Q: Molybdopterin synthase sulfur carrier subunit, a bacterial protein, presents a site where hydrophobic strand residues lie beside loops bearing polar and acidic groups. How can a nanobody cover the greasy part while satisfying its polar neighbours?

The target sequence is: MKLNVLLFGVTKEIIGESPQQIEIQGETVKDLRDHLLNNYSKLSGLNSLMIAVNNEYAENDLQLKESDEIALIPPVSGG

The starting nanobody is: DVQLQASGGGSVQAGGSLRLSCVASQNIYIFDYMGWYRQVPGSQRERVALIIDDYTLYAGSVEGRFTISRDNAKNSIYLQMNNLKPEDSAVYYCRAEGSYSYWGQGTQVTVSS

In silico complex, binder last:
């Protein structure tokens, strides 16, 4: 599925300009998270990646639609 | 060196409204984002709302009822809480994220049925 993803802060430095079209082989937030961590190794160095869907914090089991507004929120400063 | 002061808590009946304020001691443009968290005794703090640039997001339990906003001239963010429910009762904390993670003092919100 092809997703339109808003990027903020360090996620733009790692992934690219916002918004970014990202194609995944799954249908859930977890599938998106796994795809991002597998394809952008610098994301795995962050404490946690926060994913928002349609202006709400999203859990891993949430089903995605190609029409969803998705945002990657920079993780907290870990030092 | 950065101080955040949260205020506006209180007691209201279910269905009522409150407006929380969080004032920063510095210009809030220096932060990557700001937001509100809440905590019931014995539980972890949970995310309530976040504002980054002009993008806002909410916990599902408050979406449609709460609105986060920012006033850069007053170095402040706000949380407008409408249609309050007893389960919204908690200590509310503001947070600012930048070079470091900054937390305000909590403000108690109590909603009675």
């Amino acid at each position: 599925m092809k997703l339109n993803v808003l990027l903020f802060g360090v996620t733009k430095e790692i992934i690219g300009e916002s918004p970014q079209q990202i194609e995944i082989q799954g249908e859930t937030v977890k599938d998106l998270r796994d795809h991002l961590l597998n394809n952008y190794s610098k994301l795995s160095g962050l404490n946690s990646l926060m994913i928002a869907v349609n202006n709400e914090y999203a859990e891993n089991d949430l089903q995605l639609k190609e029409s969803d507004e998705i945002a990657l929120i920079p993780p907290v400063s870990g030092g | 060196d950065v101080q955040l002061q949260a205020s506006g808590g209180g007691s209201v009946q279910a269905g009522g409204s409150l407006r929380l304020s969080c004032v920063a001691s510095q210009n809030i443009y220096i932060f990557d984002y700001m937001g509100w968290y809440r905590q019931v005794p014995g539980s972890q703090r949970e995310r309530v709302a976040l504002i980054i640039d002009d993008y806002t997001l909410y916990a599902g339990s408050v979406e449609g009822r709460f609105t986060i906003s920012r006033d850069n001239a007053k170095n402040s963010i706000y949380l407008q809480m409408n249609n309050l429910k007893p389960e919204d009762s908690a200590v509310y904390y503001c947070r600012a994220e930048g070079s470091y993670s900054y937390w305000g003092q909590g403000t108690q919100v109590t909603v009675s049925s």

A: The starting design lays CDR2 across the target's F8, A52 and I73, hydrogen-bonds to target N55, and reaches target V76 and S77 with CDR3. Numbering is sequential along each chain, with no antibody scheme. All structures and outcomes here are computed predictions, and none has been tested by experiment.

Q: The first trial combines I52A and E97D. Binder I52 rests on target F8 and P74, while binder E97 lies against target V76 and hydrogen-bonds to S77. Is it correct to say this variant outperforms the start?

A: No, it is predicted to bind far worse, and no reliable bound arrangement emerges. Both side chains shorten, which could cost hydrophobic contact and hydrogen-bond reach, but their effects cannot be separated.

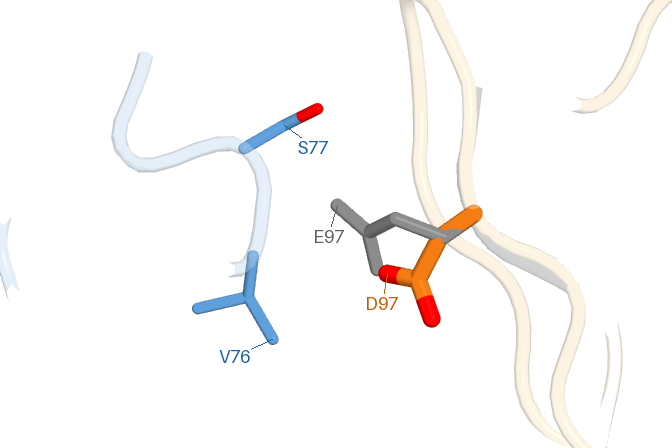
E97D near target V76 and S77, with the variant laid onto the earlier pose; old side chain gray, new orange, target residues blue. Dashes in these pictures mark polar contacts in a single prediction; the text counts only contacts that most of the models share.

Q: Binder Y33, in CDR1, only grazes the target from I73 to V76. What is the binding consequence of Y33F?

A: Predicted binding is essentially unaltered. F33 still skims target P74 to V76, and binder I52 adds contact with target I73. The hydroxyl seems to contribute little in this design, which keeps Y33.

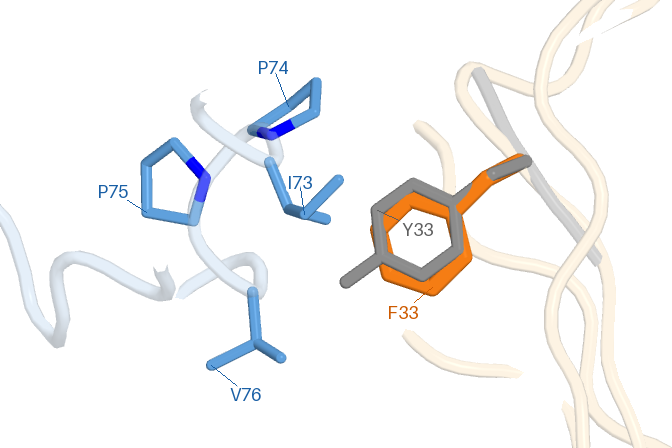
Y33F beside target I73, P74, P75 and V76.

Q: Binder S99, in CDR3, just brushes target S77. Is S99P likely to be harmful?

A: No, it is predicted to be neutral. Proline makes the same faint contact, so this peripheral spot apparently tolerates a stiffer backbone. S99 stays.

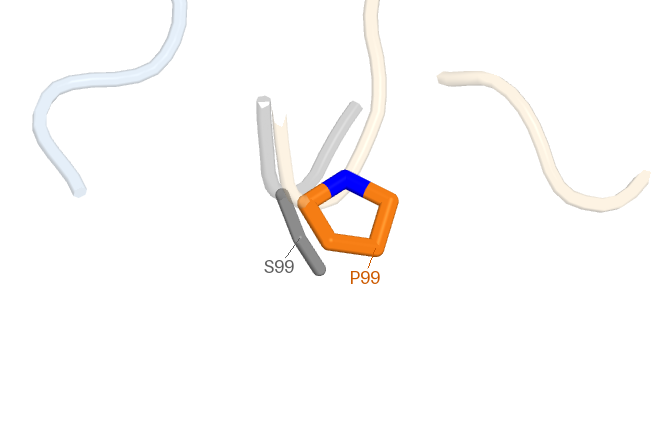
S99P, with no target residue close enough to draw.

Q: Binder Y58, in CDR2, makes a backbone-to-backbone hydrogen bond with target N55. Is Y58R affinity-enhancing, reducing or neutral?

A: Enhancing, by prediction, and it becomes the best design so far. R58 pairs its backbone with both target N55 and Y57, and binder Y55 gains contact with target A52. A positive charge near target E56 may help the chains settle together, though the new bond itself is a backbone one.

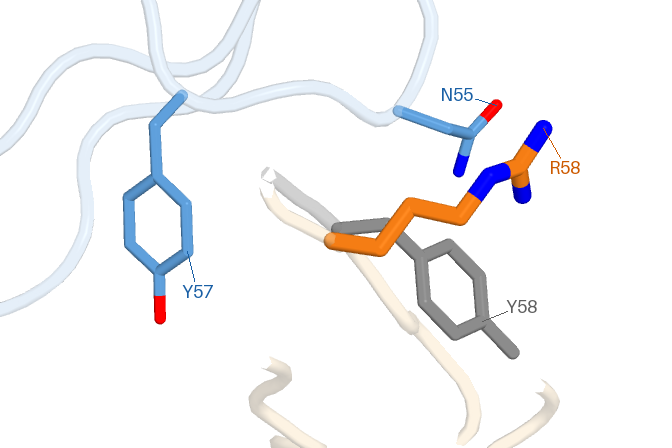
Y58R with target N55 and Y57.

Q: Next come I52F and E97T together, replacing the binder's contacts with target F8 and P74 and with V76 and S77. Does this outperform the best design so far?

A: No, predicted binding is far worse, with no dependable placement on the target. Phenylalanine may crowd target F8, and threonine may fall short of S77. Either or both could be responsible.

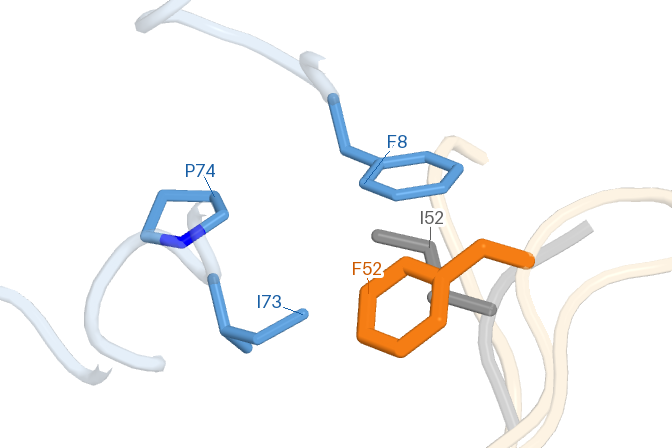
I52F among target F8, I73 and P74.

Q: Binder R58 pairs with the backbone of target N55 and Y57. How would you summarise R58L?

A: Greatly reduced binding is predicted. The bond to target Y57 disappears, as does binder Y55's contact with target A52. That resembles the tyrosine arrangement, so these losses do not explain the size of the drop; leucine may also suit this polar edge poorly.

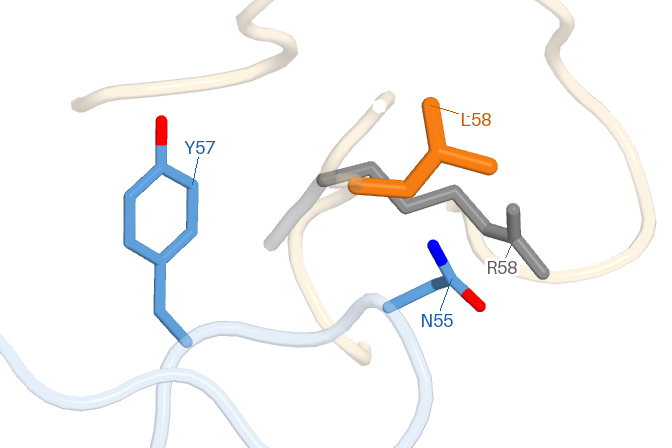
R58L with target N55 and Y57.

Q: Binder T56, in CDR2, hydrogen-bonds through its backbone to target N55. Is T56S likely to do harm?

A: No, the prediction is neutral. The bond survives, suggesting that threonine's methyl is dispensable. Binder E63 no longer sits close to the like-charged target E56, without evident benefit, and T56 is retained.

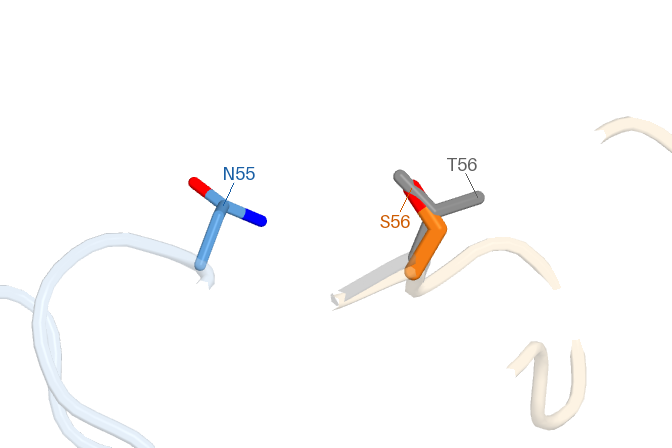
T56S beside target N55.

Q: How would you categorise I52V, given binder I52's contacts with target F8 and P74?

A: Affinity-neutral in the model. Valine keeps target F8 and trades P74 for I73. A slightly smaller branched hydrocarbon seems adequate for this patch, though I52 remains in place.

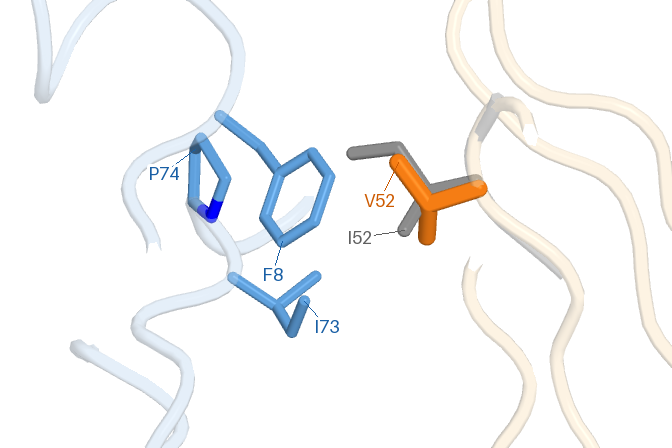
I52V among target F8, I73 and P74.

Q: T56E also alters the binder residue whose backbone bonds to target N55. Is it correct to expect an improvement?

A: No, it is predicted to underperform. The bond persists, but packing shifts: binder I52 moves from target P74 to I73, binder L50 meets target Y57, and binder Y55 loses target A52. Since serine is tolerated, glutamate's length or charge is the likely problem, near a target surface carrying E56 and E69.

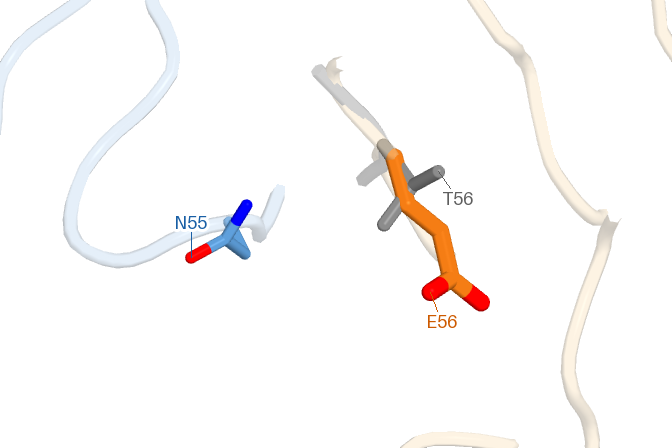
T56E beside target N55.

Q: What follows from I52K, where the binder's isoleucine lies on target F8 and P74?

A: Predicted binding falls sharply, and the model finds no convincing complex. This single mutation implicates position 52 directly. Burying lysine's charge against nonpolar rings is probably costly, whereas isoleucine and valine match them.

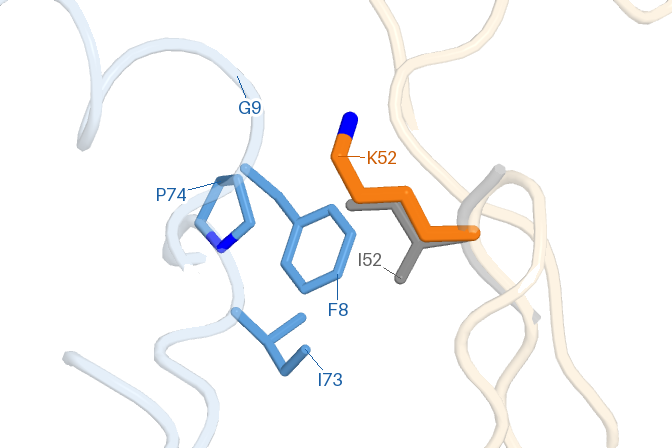
I52K near target F8, G9, I73 and P74, with the variant laid onto the earlier pose.

Q: Binder L57, in CDR2, nestles against target A52, N55, Y57 and I73. Is L57Y likely to be harmful?

A: Yes, it is predicted to weaken binding. The tyrosine keeps those partners and also reaches target F8 and A71, but binder Y55 loses target A52 and A71. The larger ring appears to displace its neighbour, so touching more of the target brings no advantage.

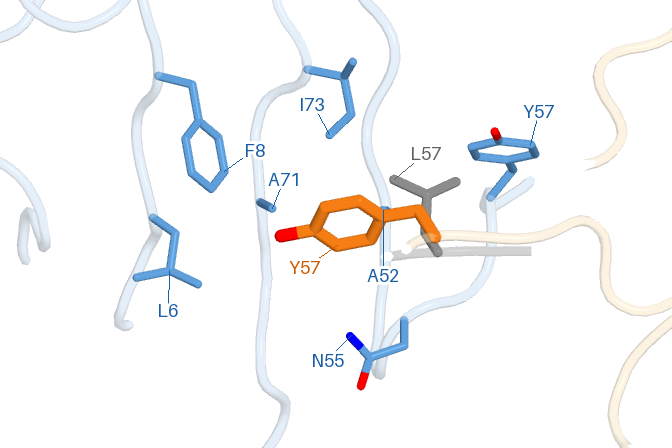
L57Y among target L6, F8, A52, N55, Y57, A71 and I73.

Q: And which category fits L57T, replacing that same leucine on target A52, N55, Y57 and I73?

A: Affinity-reducing, as modelled. Threonine hydrogen-bonds to the backbone of target N55 and E56 and still touches Y57, but gives up A52 and I73. The polar bonds apparently fail to repay the lost hydrophobic packing.

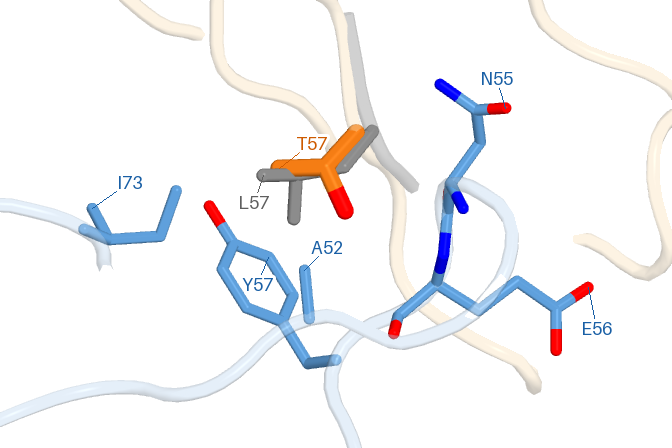
L57T with target A52, N55, E56, Y57 and I73.

Q: R58I replaces the binder arginine paired with target N55 and Y57. Does it beat the best design so far?

A: No, it is expected to bind far worse. As with leucine, the backbone bond to target Y57 and binder Y55's contact with target A52 vanish. Binder I52 also slides from target P74 to I73. An aliphatic side chain here seems unable to support the arrangement that arginine does.

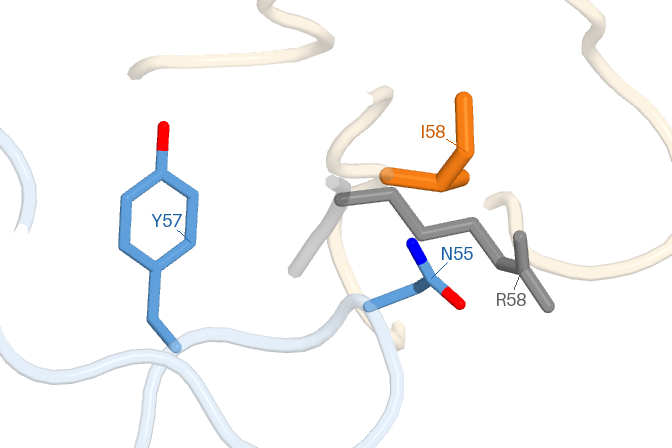
R58I with target N55 and Y57.

Q: Binder G98, in CDR3, has only a glancing contact with target S77 in this design. What does G98D do to binding?

A: It reduces predicted binding. Aspartate merely skims target V76 and S77; binder Y33 gains target V76, while binder Y55 loses target A52. These contacts offer no clear explanation, although losing glycine's flexibility or adding an acid beside binder E97 could disturb the loop.

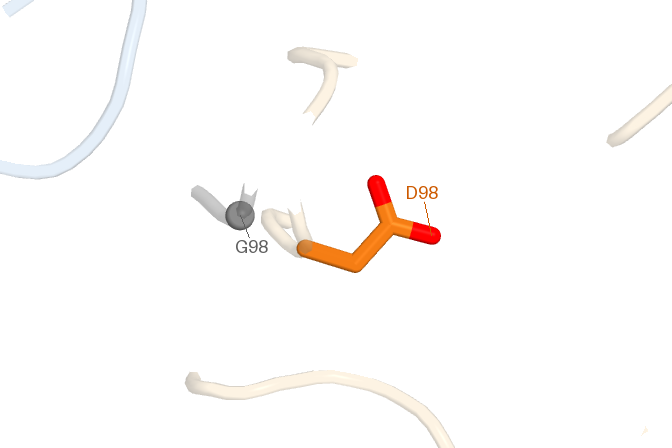
G98D, with no target residue near enough to draw.

Q: Binder R95, in CDR3, leans on target V76. Is R95H likely to be harmful?

A: No, it is predicted to be beneficial and gives the new best design so far. Histidine keeps target V76, binder Y33 now hydrogen-bonds to the backbone of target P75 and V76, and binder I52 exchanges target P74 for I73. The compact ring may let the target loop approach Y33's hydroxyl, so the gain looks indirect.

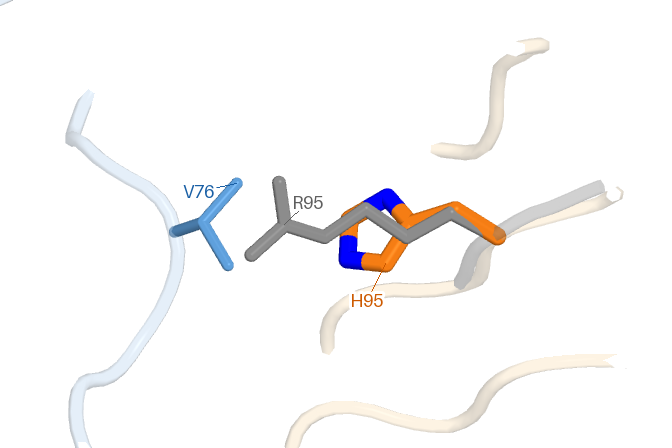
R95H against target V76.

Q: With binder H95 now against target V76, how is H95I categorised?

A: Affinity-reducing, according to the prediction. Isoleucine makes no consistent target contact, binder E97 loses its hydrogen bonds to target S77, and binder L50 loses target I73. Arginine and histidine both reach V76, so shape and reach probably count for more here than hydrophobicity.

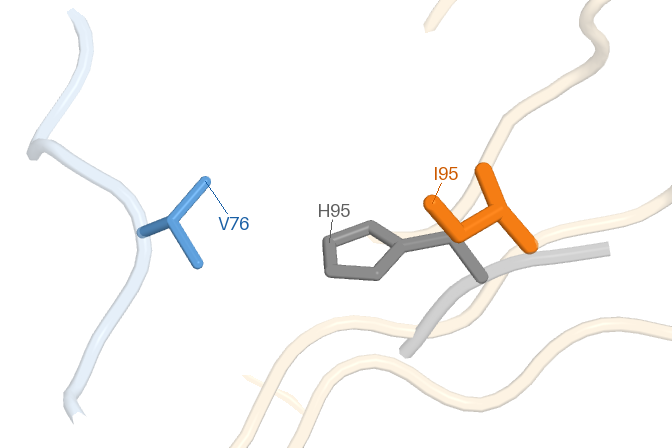
H95I near target V76.

Q: Binder L50, in CDR2, sits on target M50 and I73. Is it correct that L50V outperforms the best design so far?

A: No, a large loss of binding is predicted. Valine only grazes target Y57. Binder Y33 loses target M50 and I73 too, and binder R58 loses its packing on target E56, although binder R47 picks up target M50. Leucine's extra length probably holds this hydrophobic cluster together.

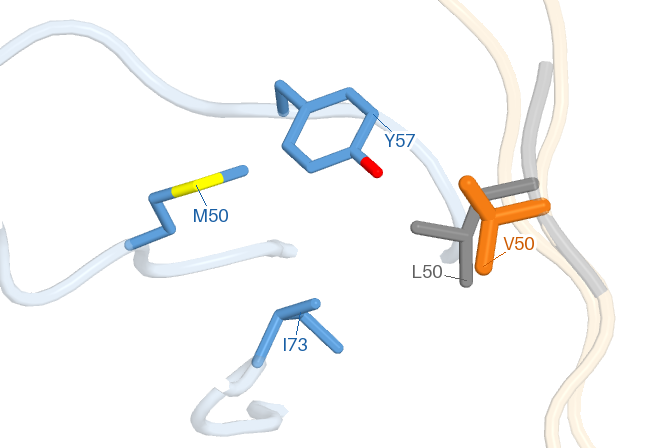
L50V with target M50, Y57 and I73.

Q: In the current design, binder R58 pairs with the backbone of target N55 and Y57 and also forms a salt bridge with target E56. What is the consequence of R58V?

A: Reduced binding is predicted. Both backbone bonds survive, but the salt bridge is gone and the binder's acidic E63 now presses against target E56. Among other shifts, binder I52 loses target I73. Arginine thus seems to offer charge complementarity beyond backbone pairing, which none of the three aliphatic replacements supplies.

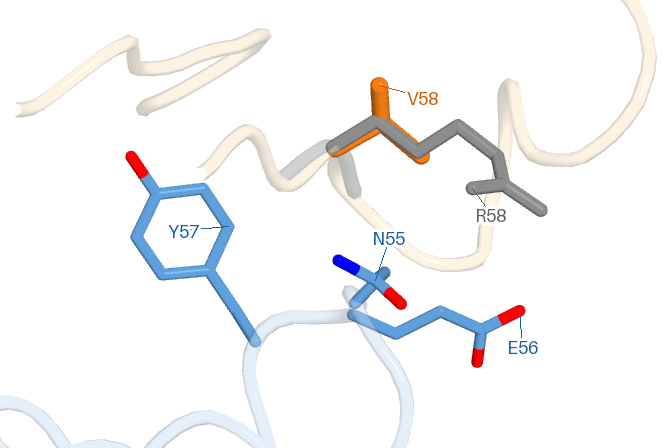
R58V with target N55, E56 and Y57.

Q: Another trial combines L57V and S101A. Binder L57 contacts target A52, N55, Y57 and I73, while binder S101, in CDR3, lightly brushes target V76 and S77. Is the pair likely to be harmful?

A: No, it is predicted to help, and both mutations are kept. V57 lies against target A52, E56 and Y57, and A101 settles onto target S77. Binder Y33 gains target P74, and binder R47 gains target M50. Smaller nonpolar side chains may allow a closer fit, but neither mutation can be credited alone.

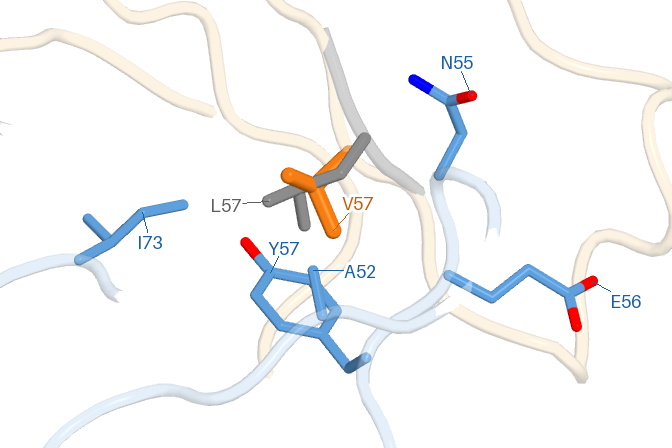
L57V among target A52, N55, E56, Y57 and I73.

Q: Which design is best overall?

A: The one carrying Y58R, R95H, L57V and S101A. It is predicted to bind far better than the start, with a confidently modelled interface.

Its sequence is: DVQLQASGGGSVQAGGSLRLSCVASQNIYIFDYMGWYRQVPGSQRERVALIIDDYTVRAGSVEGRFTISRDNAKNSIYLQMNNLKPEDSAVYYCHAEGSYAYWGQGTQVTVSS

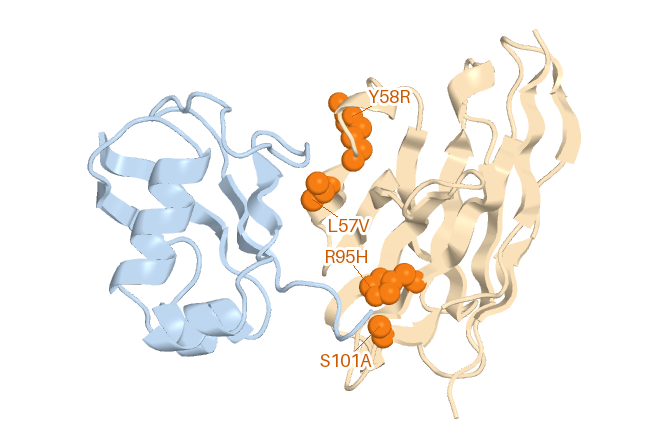
The whole final complex, target pale blue and binder pale orange, with side chains that differ from the start as orange spheres.

Q: What does this target want from a binder?

A: The predictions favor a closely fitted hydrophobic core in CDR2: leucine at binder 50 over target M50 and I73, isoleucine or valine at 52 against target F8, and a modest aliphatic residue at 57 against target A52 and Y57. Binder Y55 covers target L6, F8 and A71, and framework R47 rests on target M50 and Y57, though neither is varied here.

At the polar edge, they favor a small, uncharged residue at binder 56 and arginine at 58, with backbone bonds to target N55 and Y57. Along target P74 to S77, the best model uses binder H95 for packing, Y33 and E97 for hydrogen bonds, and A101 for a small additional contact.

The predictions argue against lysine at binder 52, shortening 50 to valine, tyrosine or threonine at 57, aliphatic residues at 58, isoleucine at 95, and acids at 56 or 98. Changing 52 and 97 together also fares very poorly in both combinations tried.